Client: My target is an ABM domain-containing protein from Marinoscillum: MTNQNIKEVVVYTLNEKVDPANAFAFVREILAGYHGVVSIETEQMLNDPLTYMDIIVWENAKQAQEAQQNFEKHPRASEFGHYFKETKFFAHFQPLQSN

The starting binder is a nanobody: EVQLVESGGGLVQAGGSLRLSCAASGSISSYELMGWYRQAPGKQRVVVASITGDGSTRYSNSVKGRFTISRDNAKNTVYLQMNSLKPEDTAVYYCWLLMRSSRFYWGQGTQVTVSS

Predicted structure:
């Protein structure tokens, strides 16, 4: 079986009074606890200072899906609402077949 | 490539202290975030402490006030001072590092056992 890296794209808004650096650190701390995360990059939405996009690379789809399914059970899941107001988009993407 | 090696685990009585070390080897030009997570048998992994390159620290509520994370930049080493240890702190502790290139690295873990 071929394991392909999977990209996870999350677009979200932060609560207005939160220091963005703390929210970004929180996400990275959560990810560090999941097996199979490879990398994360964070970008700010043009012309909306509270909206961000994370692009997360996972080793394979199984690990990405397990993290998604287990997030609400994470010991620190209760801290999520302190940092984040809304998730606008969430999806897992696979590579296109290249030629 | 970065390799992380943990040390300092062991058996300790409740109320005691341990200091964990995590030495980074290989080429590290910069990092964004380093930290420790733990996993007890049958439990989910949870990050307990993290430290940024500029020295800002963060802790989970379960360890705040009892654990202290620090870094020695000259040695590329991260420490976790664990005080007032409780049986629920029993777990394998792993260090991790996020490079500014956005890539994560993990160590092999060190066992901490706190007896009542």
């Amino acid at each position: 079986m071929t394991n392909q890296n999977i990209k996870e794209v999350v677009v979200y808004t932060l609560n207005e009074k939160v220091d963005p650096a703390n929210a970004f650190a929180f996400v990275r701390e959560i990810l560090a606890g999941y097996h199979g995360v490879v990398s994360i990059e964070t970008e700010q939405m043009l012309n909306d200072p509270l909206t961000y996009m994370d692009i997360i690379v996972w080793e394979n789809a199984k690990q990405a899906q397990e993290a998604q399914q287990n997030f609400e059970k994470h010991p620190r899941a209760s801290e999520f609402g302190h940092y984040f107001k809304e998730t606008k988009f969430f999806a897992h993407f696979q590579p296109l077949q290249s030629n | 490539e970065v390799q992380l090696v943990e040390s300092g685990g062991g058996l300790v009585q409740a109320g005691g202290s341990l200091r964990l070390s995590c030495a980074a080897s290989g080429s590290i030009s910069s990092y964004e975030l380093m930290g420790w997570y733990r996993q007890a048998p049958g439990k989910q992994r949870v990050v307990v402490a993290s430290i940024t390159g500029d020295g800002s620290t963060r802790y989970s509520n379960s360890v705040k006030g009892r654990f202290t994370i620090s870094r020695d930049n000259a040695k590329n080493t991260v420490y976790l001072q664990m005080n007032s240890l409780k049986p629920e702190d029993t777990a394998v502790y792993y260090c991790w590092l996020l490079m500014r290139s956005s890539r994560f690295y993990w160590g092999q873990g060190t066992q901490v056992t706190v007896s009542s």

How does it sit on the target?

Consultant: The structures are computed rather than measured, so every effect on binding is a prediction too. Numbering runs sequentially along each chain, not by an antibody scheme, and residues are the binder's unless I call them the target's.

CDR3 lies along a target strand, with backbone hydrogen bonds from Ser102 to target Ile40 and from Phe104 to target Val38. The Phe104 ring, Trp96 and Trp106 gather around target Ala32 on a neighboring helix. On that helix, target Arg28 forms a salt bridge with Glu32 of CDR1, while target Glu29 pairs with Ser50 and Arg58 of CDR2. Framework residues 44 to 47 extend the interface.

Client: Does the Ser30Asn mutant bind more tightly or more loosely than the start?

Consultant: More tightly, by prediction, so it becomes the parent, the design that further substitutions build on. Neither residue at this CDR1 position keeps hold of the target. Elsewhere, Tyr37 meets target Ala32, and Gln44 and Arg45 gain hydrogen bonds to the target backbone, so the benefit may be indirect.

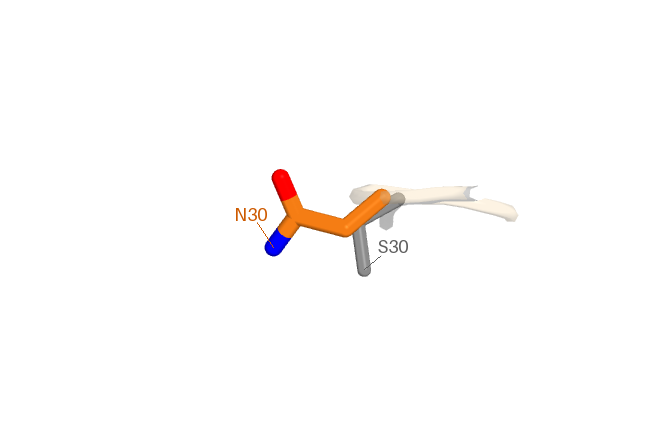
Ser30Asn, with no target residue near enough to draw; close-ups show old side chains in gray, new ones in orange and target residues in blue. Here and below, any dashes link polar atoms that lie close in one sampled model; only those that persist from model to model count as bonds in the text.

Client: Give me a call on Glu32Met: keep, cut or indifferent?

Consultant: Cut; predicted binding worsens sharply. Glu32 rests against target Arg28 and balances its charge, whereas the mutant has no reliable placement. Methionine is uncharged, so losing the salt bridge is the likely cause.

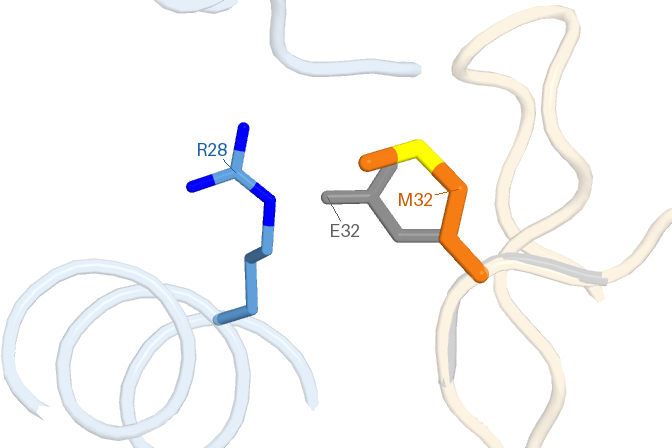
Glu32Met beside target Arg28.

Client: What happens to binding with Ser50Gln, Arg58Lys, Leu98Met and Ser102Tyr?

Consultant: It is expected to deteriorate badly, with no trustworthy complex. In the parent, Ser50 and Arg58 both engage target Glu29, and Arg58 also hydrogen-bonds to target Asn22 and Tyr83. Lysine keeps the charge but may not span that network, though any of the four substitutions could be responsible.

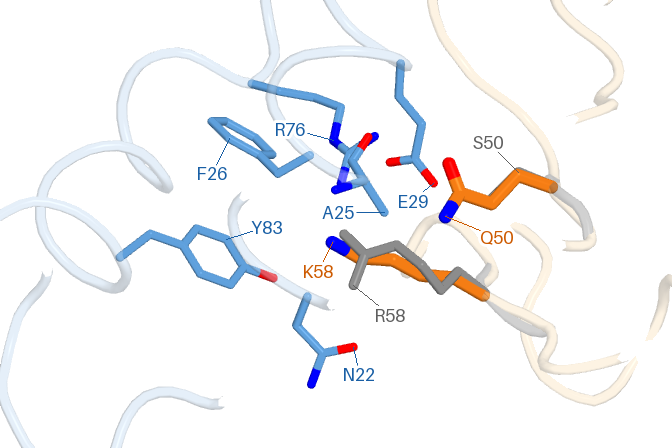
Arg58Lys and Ser50Gln overlaid on the parent's pose, near target Asn22, Glu29 and Tyr83.

Client: Is binding tighter or looser with Glu32Asp, Trp96Arg, Arg103Met and Phe104His?

Consultant: Far looser in the prediction, which cannot place the binder with confidence. Arg103 only grazes the target, but Trp96 and Phe104 cover target Ala32, and polar replacements plausibly suit that nonpolar patch poorly. The shorter Asp32 might also struggle to reach target Arg28.

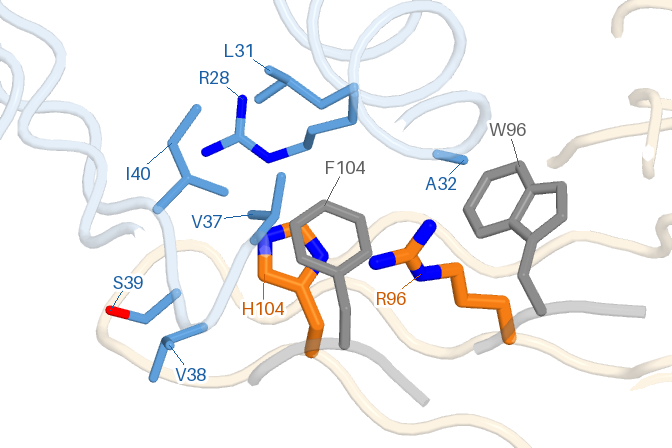
Phe104His and Trp96Arg near target Leu31, Ala32, Val37 and Ile40.

Client: Keep or cut Leu33Ala with Ser102Ala?

Consultant: Cut; modelled binding is much weaker and the pose uncertain. Leu33 in CDR1 only brushes the target helix, and alanine could in principle retain the backbone bond from position 102 to target Ile40. The contacts don't explain so large a loss.

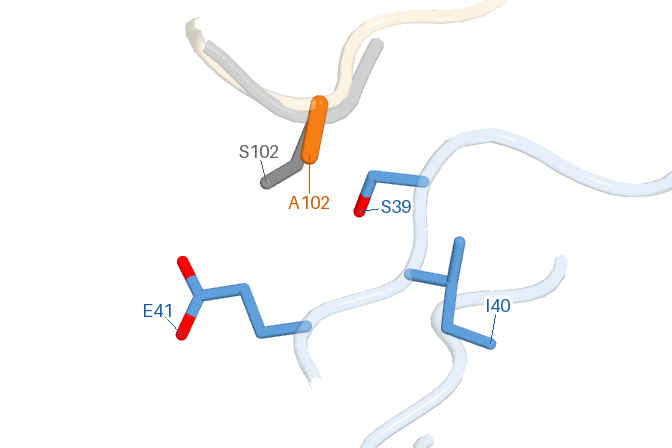
Ser102Ala overlaid on the parent's pose, beside target Ser39, Ile40 and Glu41.

Client: What happens when the binder carries Leu33Arg, Ser50Asp, Ser102Gly and Phe104Lys?

Consultant: Predicted binding falls steeply, and no dependable arrangement emerges. In the parent's pose, Asp50 would face target Glu29 and Arg33 would lie near target Arg28, both like-charge pairings. Lys104 would bring a charge into the nonpolar patch. These plausible costs cannot be separated here.

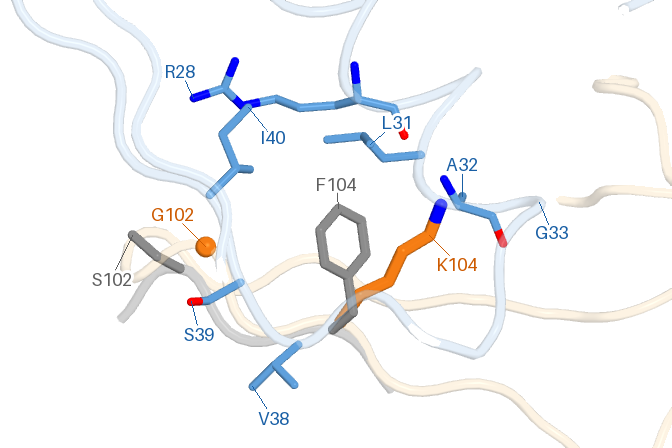
Phe104Lys and Ser102Gly overlaid on the parent's pose, near target Leu31, Ala32, Val38 and Ile40.

Client: Does Leu98Thr bind more tightly or more loosely than the parent?

Consultant: More loosely, as modelled. Leu98 in CDR3 leans on target Arg28, which the smaller threonine scarcely reaches. Leu33 and Phe104 pick up contact with that arginine, but Glu32 loses its packing there and Tyr37 its hydrogen bond to target His35. Position 98 seems to need more nonpolar bulk than threonine offers.

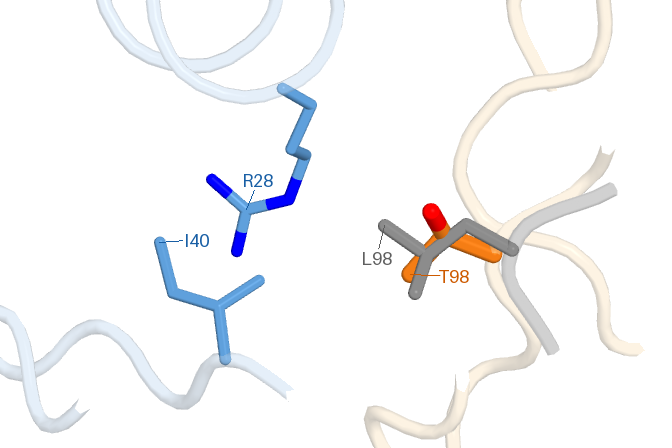
Leu98Thr beside target Arg28 and Ile40.

Client: Your call on Leu33Phe with Leu98Ile?

Consultant: Cut; computed binding worsens. Ile98 still meets target Arg28, and Phe33 presses against target Ala25 and Arg28, which leucine only skimmed. However, Tyr37 loses its contacts with target Ala32 and His35, and Gln44 its hydrogen bond to target Lys73. The pair may shift the binder, gaining packing around CDR3 at the expense of those framework contacts.

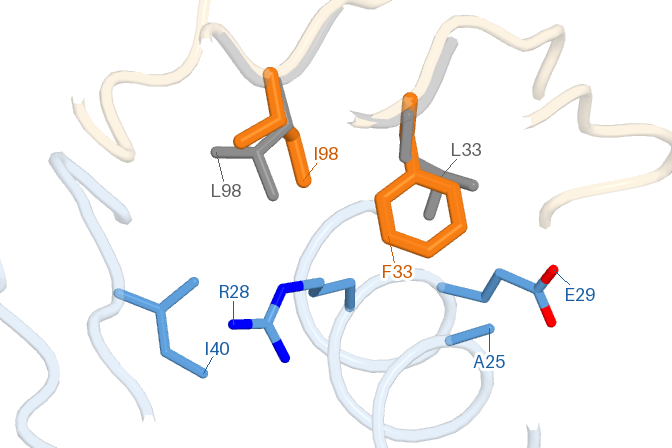
Leu33Phe and Leu98Ile near target Ala25, Arg28, Glu29 and Ile40.

Client: What do Tyr31Phe, Ser56Ile, Arg100Gln and Ser102Gly do to binding?

Consultant: It is expected to stay level, so the parent stands. Positions 31, 56 and 100 have no lasting target contact before or after. Gly102 gives up serine's side-chain hydrogen bond to target Ile40 but keeps the backbone one, and Arg103 settles against target Val38.

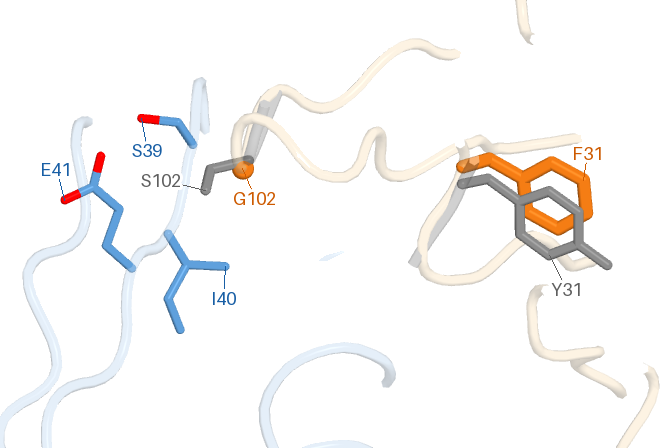
Ser102Gly and Tyr31Phe, with target Ser39, Ile40 and Glu41.

Client: Tighter or looser with Tyr31Phe, Asp54Gly, Leu98Ile and Ser102Gly?

Consultant: Tighter, by prediction, and all four pass into the new parent. Positions 31 and 54 stay off the interface, Ile98 preserves the contact with target Arg28, and Gly102 retains the backbone bond to target Ile40. Arg103 and Phe104 gain packing against target Val38, as does Tyr94 against target His35. CDR3 may fit the strand better, but this mutant cannot assign the credit.

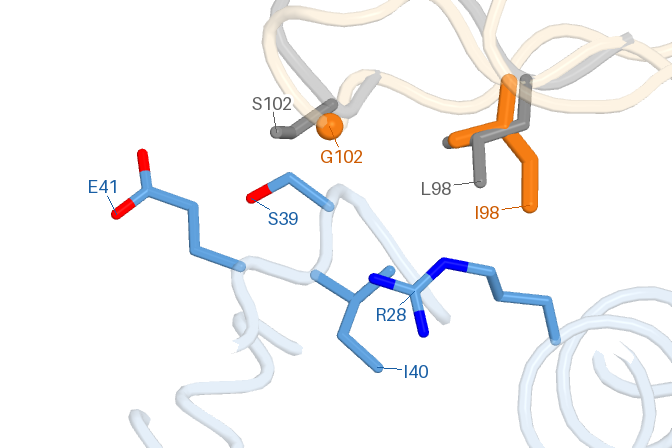
Ser102Gly and Leu98Ile near target Arg28, Ser39 and Ile40.

Client: Thr52Ser with Ile98Leu: keep, cut or indifferent?

Consultant: Indifferent; predicted binding is flat, and neither is carried forward. Position 52 in CDR2 makes no persistent contact either way. Leu98 reaches target Ile40 as well as Arg28, while Tyr94 loses target His35. Leucine and isoleucine both appear acceptable at 98.

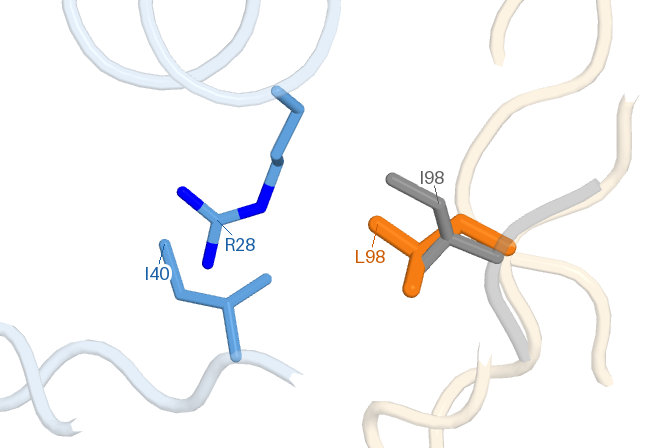
Ile98Leu beside target Arg28 and Ile40.

Client: What happens with Gly102Ser alone?

Consultant: Binding is predicted to deteriorate, so glycine stays. Serine restores its extra hydrogen bond to target Ile40, yet Tyr37 lets go of target His35 and Arg45 loses its bond to target Gly33. Glycine's flexibility may let the loop pair with the strand while the framework stays seated. An added hydrogen bond need not be a net gain.

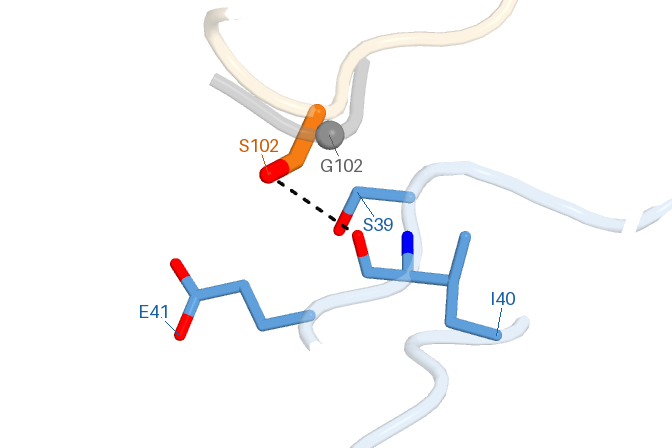
Gly102Ser beside target Ser39, Ile40 and Glu41.

Client: Does Thr52Ser with Arg100Asp bind more tightly or more loosely?

Consultant: More tightly, as computed, making this the parent. Neither position holds a stable contact before or after, so the contacts offer no explanation. Reversing the charge at 100 in CDR3 could alter loop shape or longer-range electrostatics, but neither substitution is tested alone.

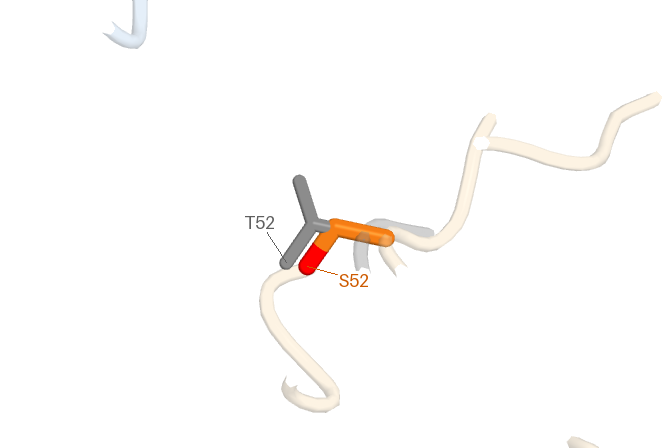
Thr52Ser, with no target residue close enough to show.

Client: Give me a call on Leu33Arg, Ser50Tyr, Ile98Met and Phe104Pro.

Consultant: Cut; predicted binding is far worse, without a credible pose. Proline lacks both the aromatic ring and the backbone NH of Phe104, so it could spoil the packing and the pairing with target Val38. The other substitutions all replace residues that sit against the target helix, where tyrosine at 50 may crowd target Glu29.

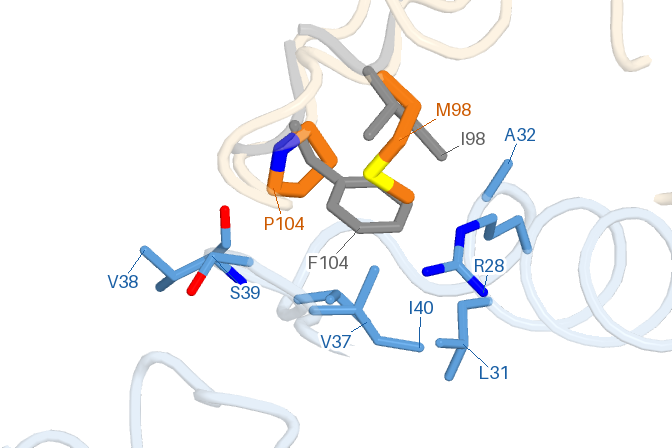
Phe104Pro and Ile98Met overlaid on the parent's pose, near target Arg28, Ala32, Val38 and Ile40.

Client: What becomes of binding with Trp96Thr and Gly102Leu?

Consultant: It is expected to weaken greatly, and the binder's position becomes uncertain. Threonine probably cannot cover target Glu29 and Ala32 as the broad Trp96 ring does, while leucine may hinder the backbone pairing with target Ile40. Either or both could matter.

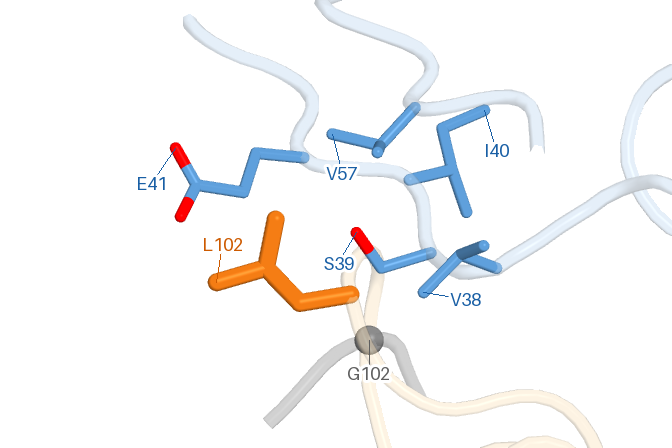
Gly102Leu overlaid on the parent's pose, near target Val38, Ser39, Ile40 and Glu41.

Client: Is the mutant with Arg58Lys, Trp96Val, Ile98Trp and Gly102Thr tighter or looser?

Consultant: Much looser, by prediction, with no convincing fit. It alters the polar network around target Glu29, shrinks the cover over target Ala32, and adds bulk beside target Arg28 and Ile40. Some mixture of gaps and crowding is a reasonable guess.

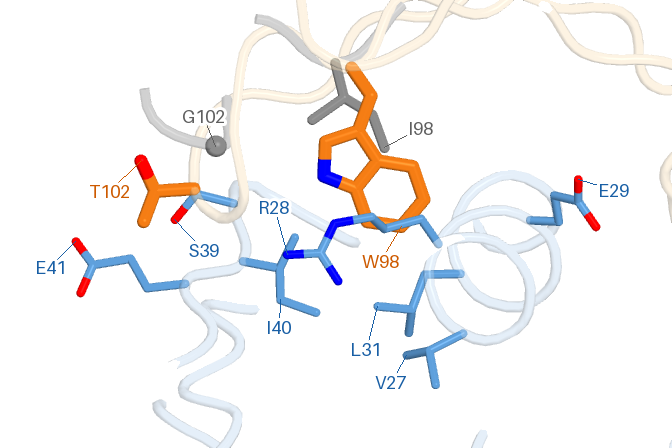
Gly102Thr and Ile98Trp overlaid on the parent's pose, near target Arg28, Glu29 and Ile40.

Client: Keep or cut Leu33Asn, Ser101Ile, Gly102Ser and Phe104Leu?

Consultant: Cut; computed binding drops heavily and the pose is unresolved. Ser101 hardly meets target Ile40, but Leu33 lies against target Ala25 and Arg28, and Phe104 spans helix and strand. Asparagine and leucine may fill those places poorly, adding to the cost Gly102Ser shows on its own.

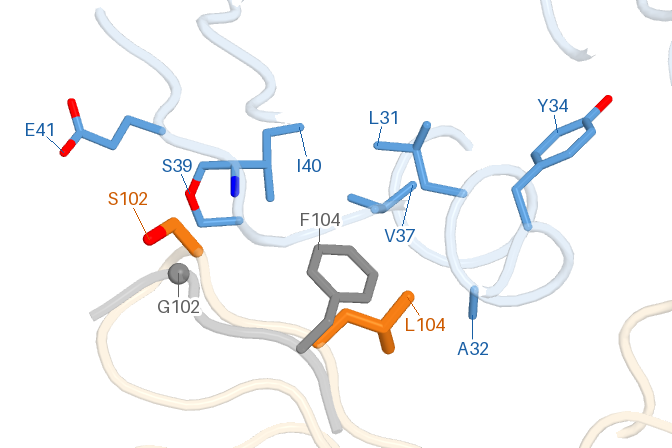
Phe104Leu and Gly102Ser overlaid on the parent's pose, near target Leu31, Ala32, Val37 and Ile40.

Client: Which design comes out best overall?

Consultant: The one carrying Ser30Asn, Tyr31Phe, Thr52Ser, Asp54Gly, Leu98Ile, Arg100Asp and Ser102Gly. Its interface is modelled with confidence, and it is predicted to bind far better than the start: EVQLVESGGGLVQAGGSLRLSCAASGSISNFELMGWYRQAPGKQRVVVASISGGGSTRYSNSVKGRFTISRDNAKNTVYLQMNSLKPEDTAVYYCWLIMDSGRFYWGQGTQVTVSS

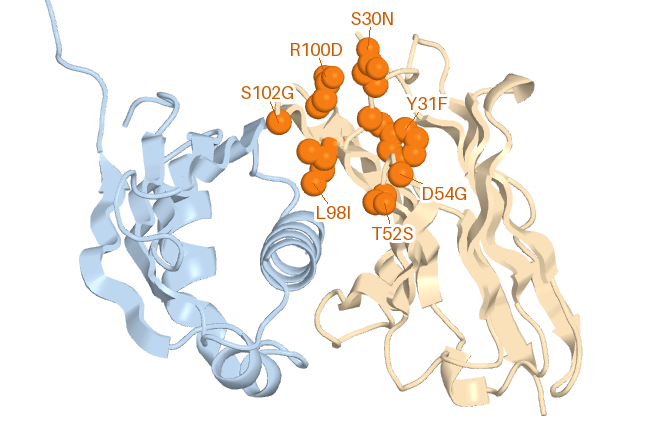
The whole final complex, with the target pale blue, the binder pale orange and side chains that differ from the start as orange spheres.

Client: What does this target want from a binder?

Consultant: The predictions favor complementary partners along the target helix: glutamate at 32 for target Arg28, and a small hydrogen-bonding serine at 50 with arginine at 58 for target Glu29. They favor medium nonpolar side chains beside target Arg28, namely leucine at 33 and isoleucine or leucine at 98. Aromatic Trp96 and Phe104 cover the patch around target Ala32, supported by framework Tyr37, Arg45 and Trp106. Along the target strand, they favor backbone pairing from positions 102 and 104, with glycine preferred to serine at 102.

Single substitutions support the preferences at 32, 98 and 102; the others rest on contacts and combined mutants. The predicted gains come from mutants that preserve this core while changing loop positions off the interface or making modest swaps within it. The predictions argue against removing the charge at 32, setting like charges against target Arg28 or Glu29, replacing the aromatic rings at 96 and 104, or putting a bulky side chain at 102.